An arginine on one of the target's helices lies between a glutamate and two tryptophans of the antibody we start from. The target is subunit IIB of a lactose/cellobiose-family PTS transporter, and the binder is an antibody Fv. No experiment stands behind what follows: structures and binding outcomes alike are computed predictions.

Target sequence: MNILLVCANGASTGVLVEKMKNFCSEHEKLKTKTINIEATSFENLKSYIQANDTDVVLVAPQIRFKEDDVVEACKNYKIAVGLIDTKHYGRMDAPSVMKSAIELYKNR

Starting binder: VH: QVQLVQSGAEVKKPGASVKVSCKASGYTFTDYEINWVRQATGQGLEWMGWIDPDNGNTGYAQKFQGRVTMTRNTSISTAYMELSSLRSEDTAVYYCARLYWTKYGAAFDYWGQGTTVTVSS VL: QSVLTQPPSVSAAPGQKVTISCSGSSSLLGAVSVSWYQQLPGTAPKLLIYDDNKRPSGIPDRFSGSKSGTSATLGITGLQTGDEADYYCGTVDYAEGLGFVFGGGTKLTVL

Numbering runs sequentially along each chain and follows no antibody scheme. Binder residues always carry VH or VL, and all others belong to the target.

That arginine is R91. It forms a salt bridge with VH E33 and rests against VH W50 and VH W101. Elsewhere, VH Y104 lies along R64, while CDR-L3 reaches from S12 to M92. Each mutant is built on, and compared with, the best design so far, called the current lead.

The first mutant combines VH W101→Q and VL L98→G, and the calculations indicate that it strongly disfavors complex formation. In CDR-H3 the tryptophan covers T86, K87 and R91. In CDR-L3 the leucine meets M92 and makes a backbone hydrogen bond to R91. The mutant has no reliable pose. Lost nonpolar surface is a plausible cause, but this pair cannot tell us which loss matters more.

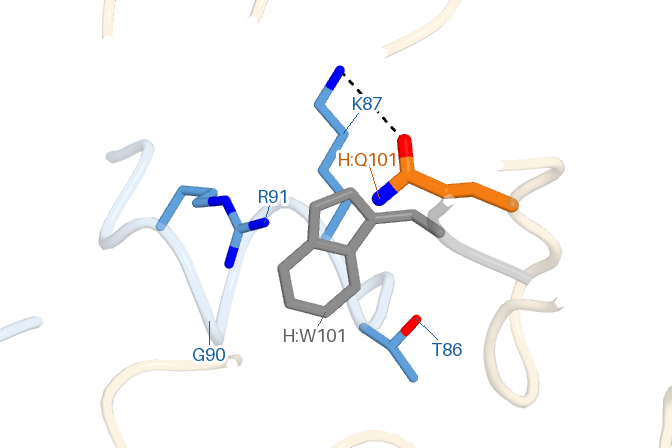
VH W101→Q, with the old side chain in gray, the new one in orange, and target residues T86, K87, G90 and R91 in blue. In every panel, a dashed line is a polar contact in that particular model; the description keeps to bonds found in a majority of the models.

VH N35→Y, in CDR-H1, is a probable impairment, and a large one. The asparagine only grazes R91, yet with tyrosine the binder cannot be placed with confidence. So faint a contact does not explain the result, and the asparagine may instead support the antibody's own structure.

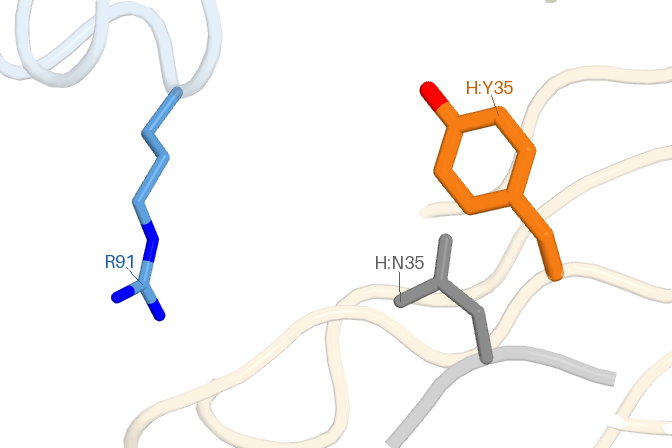
VH N35→Y beside R91.

With VL Y94→F and VL A95→G, the binder likely ranks above the current lead. The phenylalanine keeps the tyrosine's contacts with P61, Q62, Y89 and G90 and its backbone hydrogen bond to S12, and it adds T86. The glycine brushes S12, where alanine had no lasting contact, and VH K103 gains a backbone hydrogen bond to T86. Shedding the hydroxyl may seat the ring better, or glycine may let the loop adjust. Both edits are carried forward.

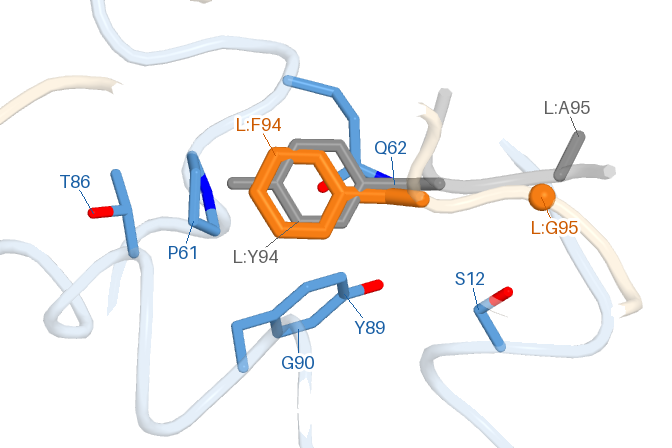
VL Y94→F and VL A95→G among S12, P61, Q62, T86, Y89 and G90.

For VH N35→L with VL F94→Y, the prediction is highly unfavorable. No trustworthy pose remains to show what becomes of the light touch on R91 or the ring's broad contacts. The starting design accommodates VL Y94, so suspicion falls on replacing VH N35, though that edit is not isolated here.

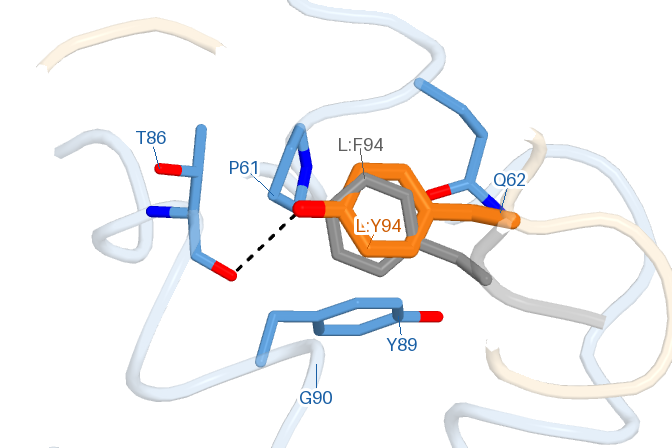
VL F94→Y with P61, Q62, T86, Y89 and G90.

The VL F94→M mutant is expected to bind about as tightly as the current lead, which stays. Methionine keeps Q62, T86, Y89 and G90, gives up P61, and adds a backbone hydrogen bond to Q62. VL L98 loses its bond to R91, while a close approach between the positive charges of VL K67 and R64 disappears. A flexible nonpolar chain can apparently stand in for the ring.

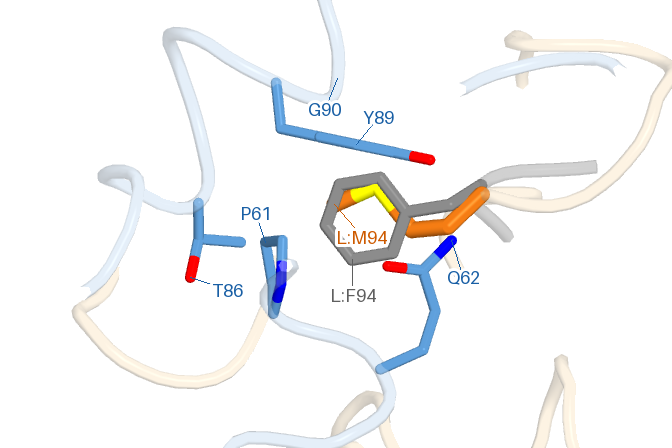
VL F94→M against P61, Q62, T86, Y89 and G90.

VL V32→N, in CDR-L1, leaves predicted binding essentially unchanged and is not kept. Valine makes no consistent contact and asparagine only skims R64, so the position probably contributes little.

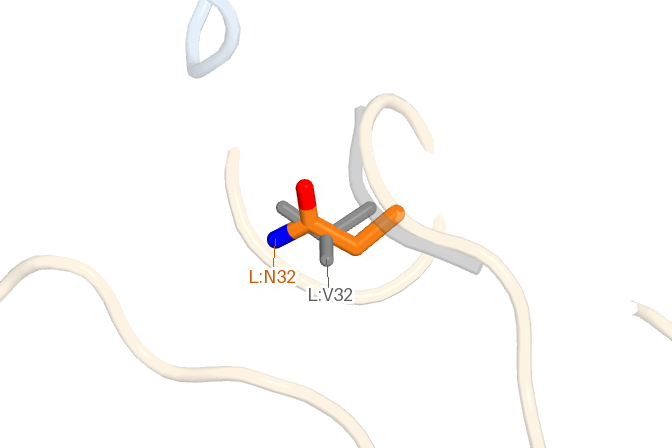
VL V32→N, with no target residue near enough to draw.

The calculations find VL E96→V roughly neutral toward complex formation, so the current lead stands. Glutamate lightly touches A11 and S12, and valine only A11. VL K67 again parts from R64 without evident benefit. Indifference to losing a charge suggests that this position sits on the rim.

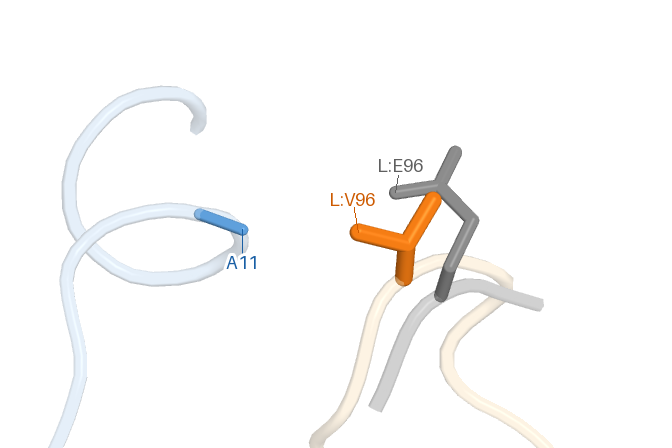
VL E96→V near A11.

VH W101→Q on its own is a probable severe impairment. The indole's cover over T86, K87 and R91 is removed, and no dependable pose emerges. Lysine and arginine have long aliphatic stems that a broad ring can lie against, and a small polar amide is presumably a poor substitute. This edit alone could account for the first mutant's result, which leaves the cost of VL L98→G unknown.

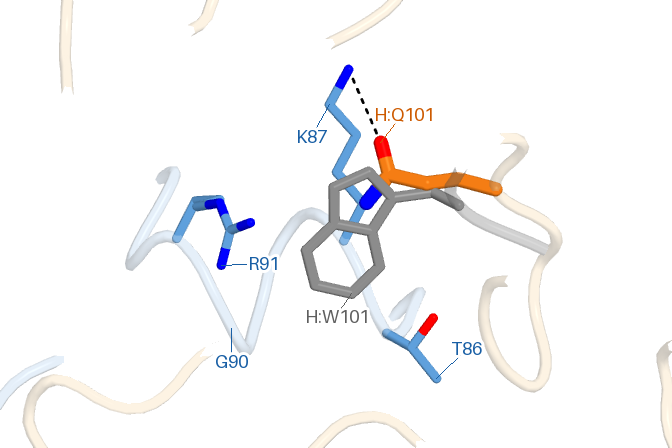
VH W101→Q facing T86, K87, G90 and R91.

With VH W50→Q and VH Y104→G, the binder likely ranks below the current lead. In CDR-H2, glutamine lets go of R91. In CDR-H3, glycine trades the tyrosine's packing along R64 for a glancing contact with T86. VH K103 and VL L98 lose their backbone hydrogen bonds, although VH D31 gains one to R91 and VH W101 reaches G90. Each edit takes an aromatic face away from an arginine, a reasonable explanation, but their shares cannot be separated.

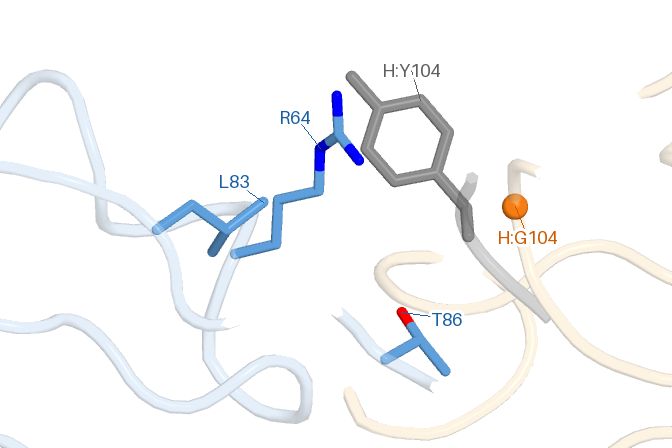
VH Y104→G with R64, L83 and T86.

For VH W101→D with VH Y104→D, the computed verdict is strongly unfavorable. The rings lie against K87, R91 and R64, so acids might seem natural replacements, yet the mutant finds no convincing pose. Aspartate is short and costly to strip of water, and opposite charge probably cannot replace the lost packing.

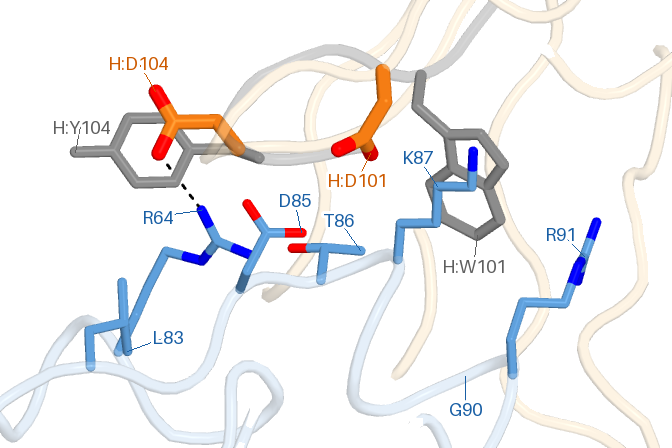
VH W101→D and VH Y104→D amid R64, L83, D85, T86, K87, G90 and R91.

The VL V92→F mutant is predicted to bind more tightly than the current lead. Valine at this CDR-L3 position makes no stable contact, whereas phenylalanine reaches G90 and R91. VH W101 also gains G90 and VL L98 gains S12, while VH E33 loses its packing on R91 and VH K103 its bond to T86. Glycine has no side chain, so the ring plausibly fills open space over G90. This mutant becomes the current lead.

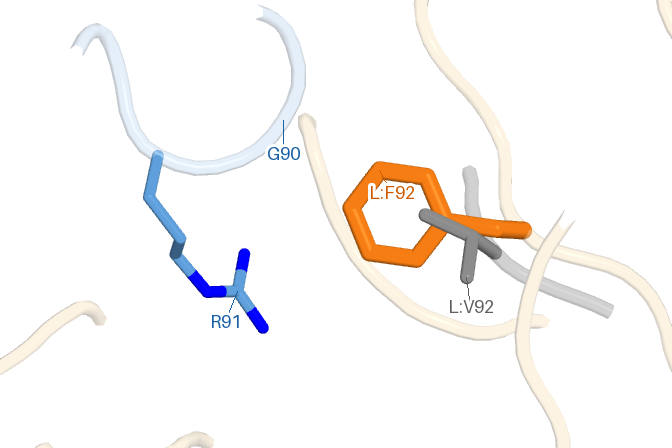
VL V92→F beside G90 and R91.

VH W101→Y greatly weakens modelled binding. Tryptophan now spans T86, K87, G90 and R91, and with tyrosine the complex has no well-defined arrangement. Aromatic character alone seems insufficient, and the size and shape of the indole probably matter.

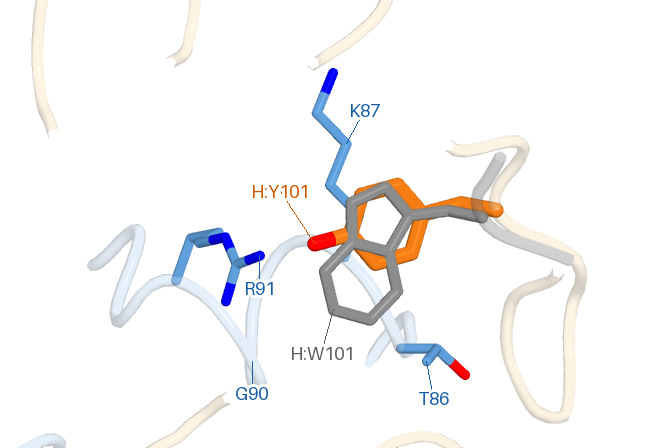
VH W101→Y with T86, K87, G90 and R91.

Calculations on VH L99→I with VL L98→P indicate that the pair heavily disfavors complex formation. Isoleucine loses a faint touch on R91. Proline merely grazes G90 and M92, where leucine packed against S12 and M92 and hydrogen-bonded to R91. VH W101 also loses G90, and VL F92 loses R91. Proline restricts the backbone and lacks an amide hydrogen, so it may distort CDR-L3, but the VH edit could contribute too.

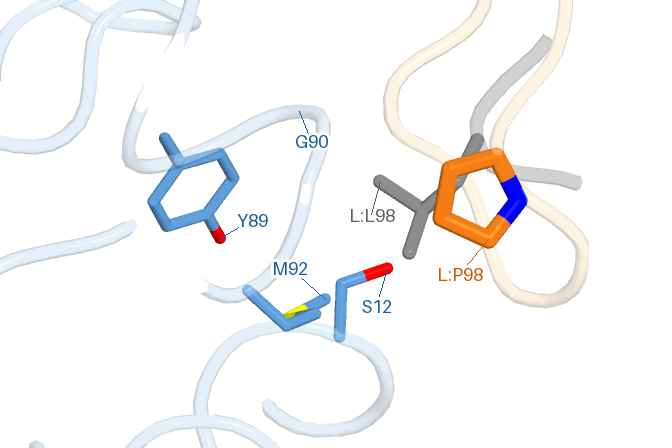
VL L98→P near S12, Y89, G90 and M92.

VL G97→S is probably a wash for predicted binding, and is set aside. Neither residue holds a contact with the target. Neighboring VL L98 slips off S12, which suggests that this particular contact is dispensable.

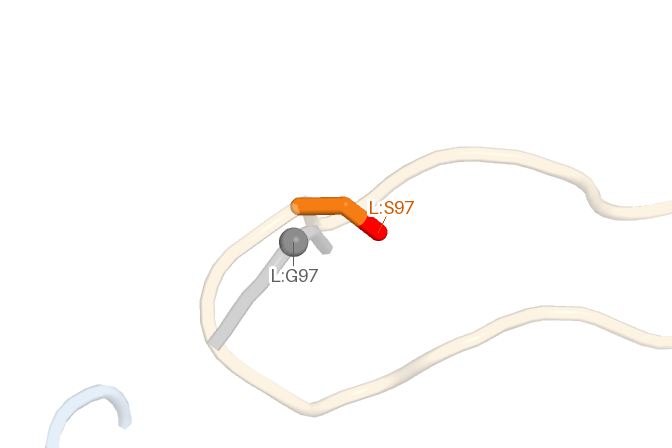
VL G97→S, with no target residue within drawing range.

With VL F94→D and VL L98→P, the binder likely ranks far below the current lead. Of the phenylalanine's wide footprint, aspartate retains only Y89, and the hydrogen bond to S12 is gone. Proline keeps none of the leucine's contacts, and VL A31 leaves F65. A charge on a patch that accepts nonpolar side chains and a stiffened backbone are both plausible causes.

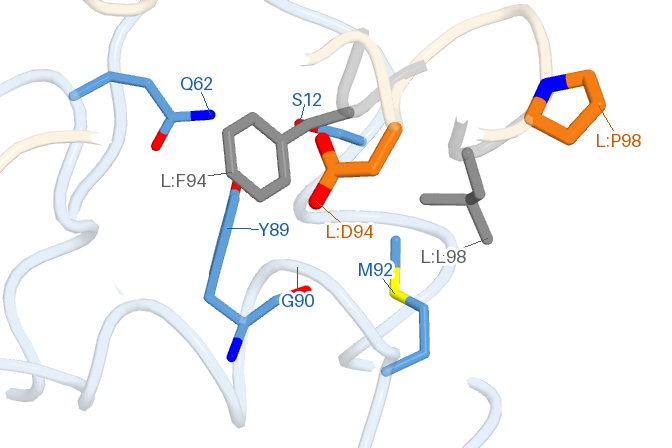
VL F94→D and VL L98→P, with the old binder laid onto the new pose, beside S12, Q62, Y89, G90 and M92.

VH W101→Q with VL F94→I is computed to be very unfavorable. Glutamine holds only K87, and isoleucine loses T86 and the bond to S12. The whole pose shifts: VH E33 forms a salt bridge with K87, VH K103 meets L83, and VH T102 loses its bond to T86. New contacts can therefore accompany a poorer design. Since VH W101→Q is damaging alone, we learn little about the isoleucine.

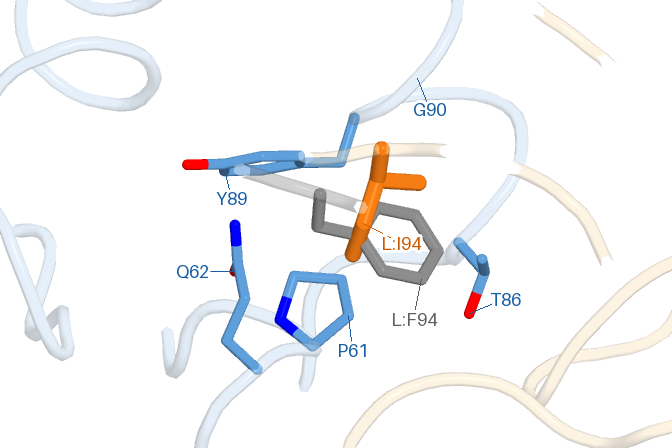
VL F94→I among P61, Q62, T86, Y89 and G90.

The mutant carrying VH G105→A and VL S33→V is expected to bind more tightly than the current lead. Alanine, like glycine, only brushes T86, while valine in CDR-L1 packs against R64, where serine made no steady contact. VL L29 gains A8, VL G95 gains backbone hydrogen bonding to S12, and VH E33 packs against R91 again, though VL A31 loses Q62. Valine may add useful surface and alanine may steady CDR-H3, but neither is tested alone. Both are kept.

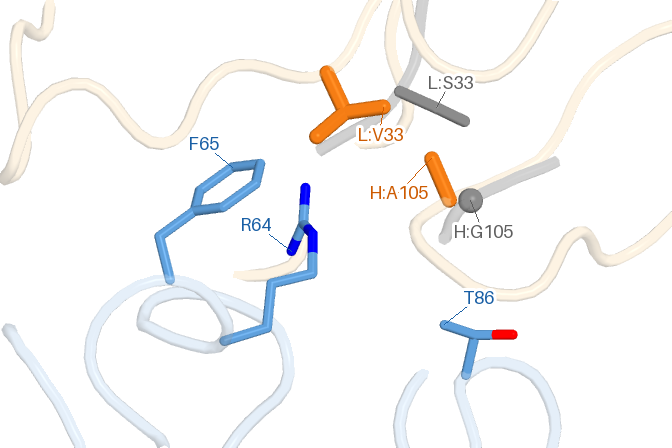
VL S33→V and VH G105→A with R64, F65 and T86.

This last mutant is the best design overall, with predicted binding far better than that of the start. It carries VH G105→A, VL S33→V, VL V92→F, VL Y94→F and VL A95→G, and its interface is modelled with confidence.

Final binder: VH: QVQLVQSGAEVKKPGASVKVSCKASGYTFTDYEINWVRQATGQGLEWMGWIDPDNGNTGYAQKFQGRVTMTRNTSISTAYMELSSLRSEDTAVYYCARLYWTKYAAAFDYWGQGTTVTVSS VL: QSVLTQPPSVSAAPGQKVTISCSGSSSLLGAVVVSWYQQLPGTAPKLLIYDDNKRPSGIPDRFSGSKSGTSATLGITGLQTGDEADYYCGTFDFGEGLGFVFGGGTKLTVL

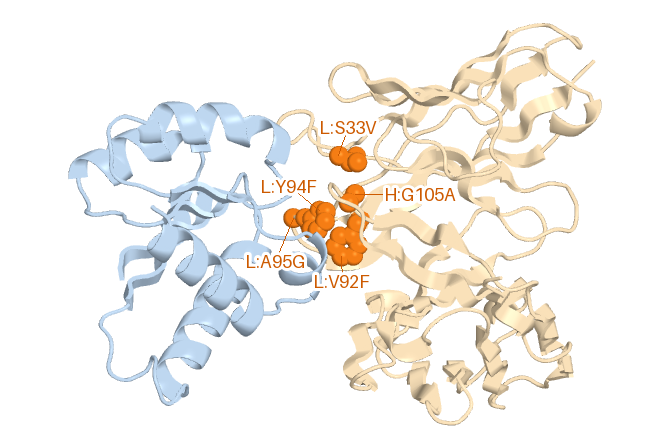
The final complex, with the target in pale blue, the binder in pale orange, and side chains that differ from the start as orange spheres.

What the predictions favor against this target is broad aromatic and nonpolar packing over the helical stretch from T86 to R91. The clearest requirement is VH W101, which neither glutamine nor tyrosine can replace. Around R91, the preferred design keeps the VH E33 salt bridge and the VH W50 ring and adds VL F92. VL position 94 suits phenylalanine or methionine, and VL L98 and VL G95 supply backbone hydrogen bonds to R91 and S12. R64 is covered by VH Y104 and VL V33. The evidence for these last four residues, as for VH W50, comes only from paired edits.

The predictions argue against replacing VH N35 with bulky or nonpolar residues, putting proline at VL position 98, or exchanging interface rings for aspartate, even beside positive charges. The substitutions tried at VL positions 32, 96 and 97 make little difference. Above all, the favored binder keeps large, well-fitted side chains against the target's arginines and over G90.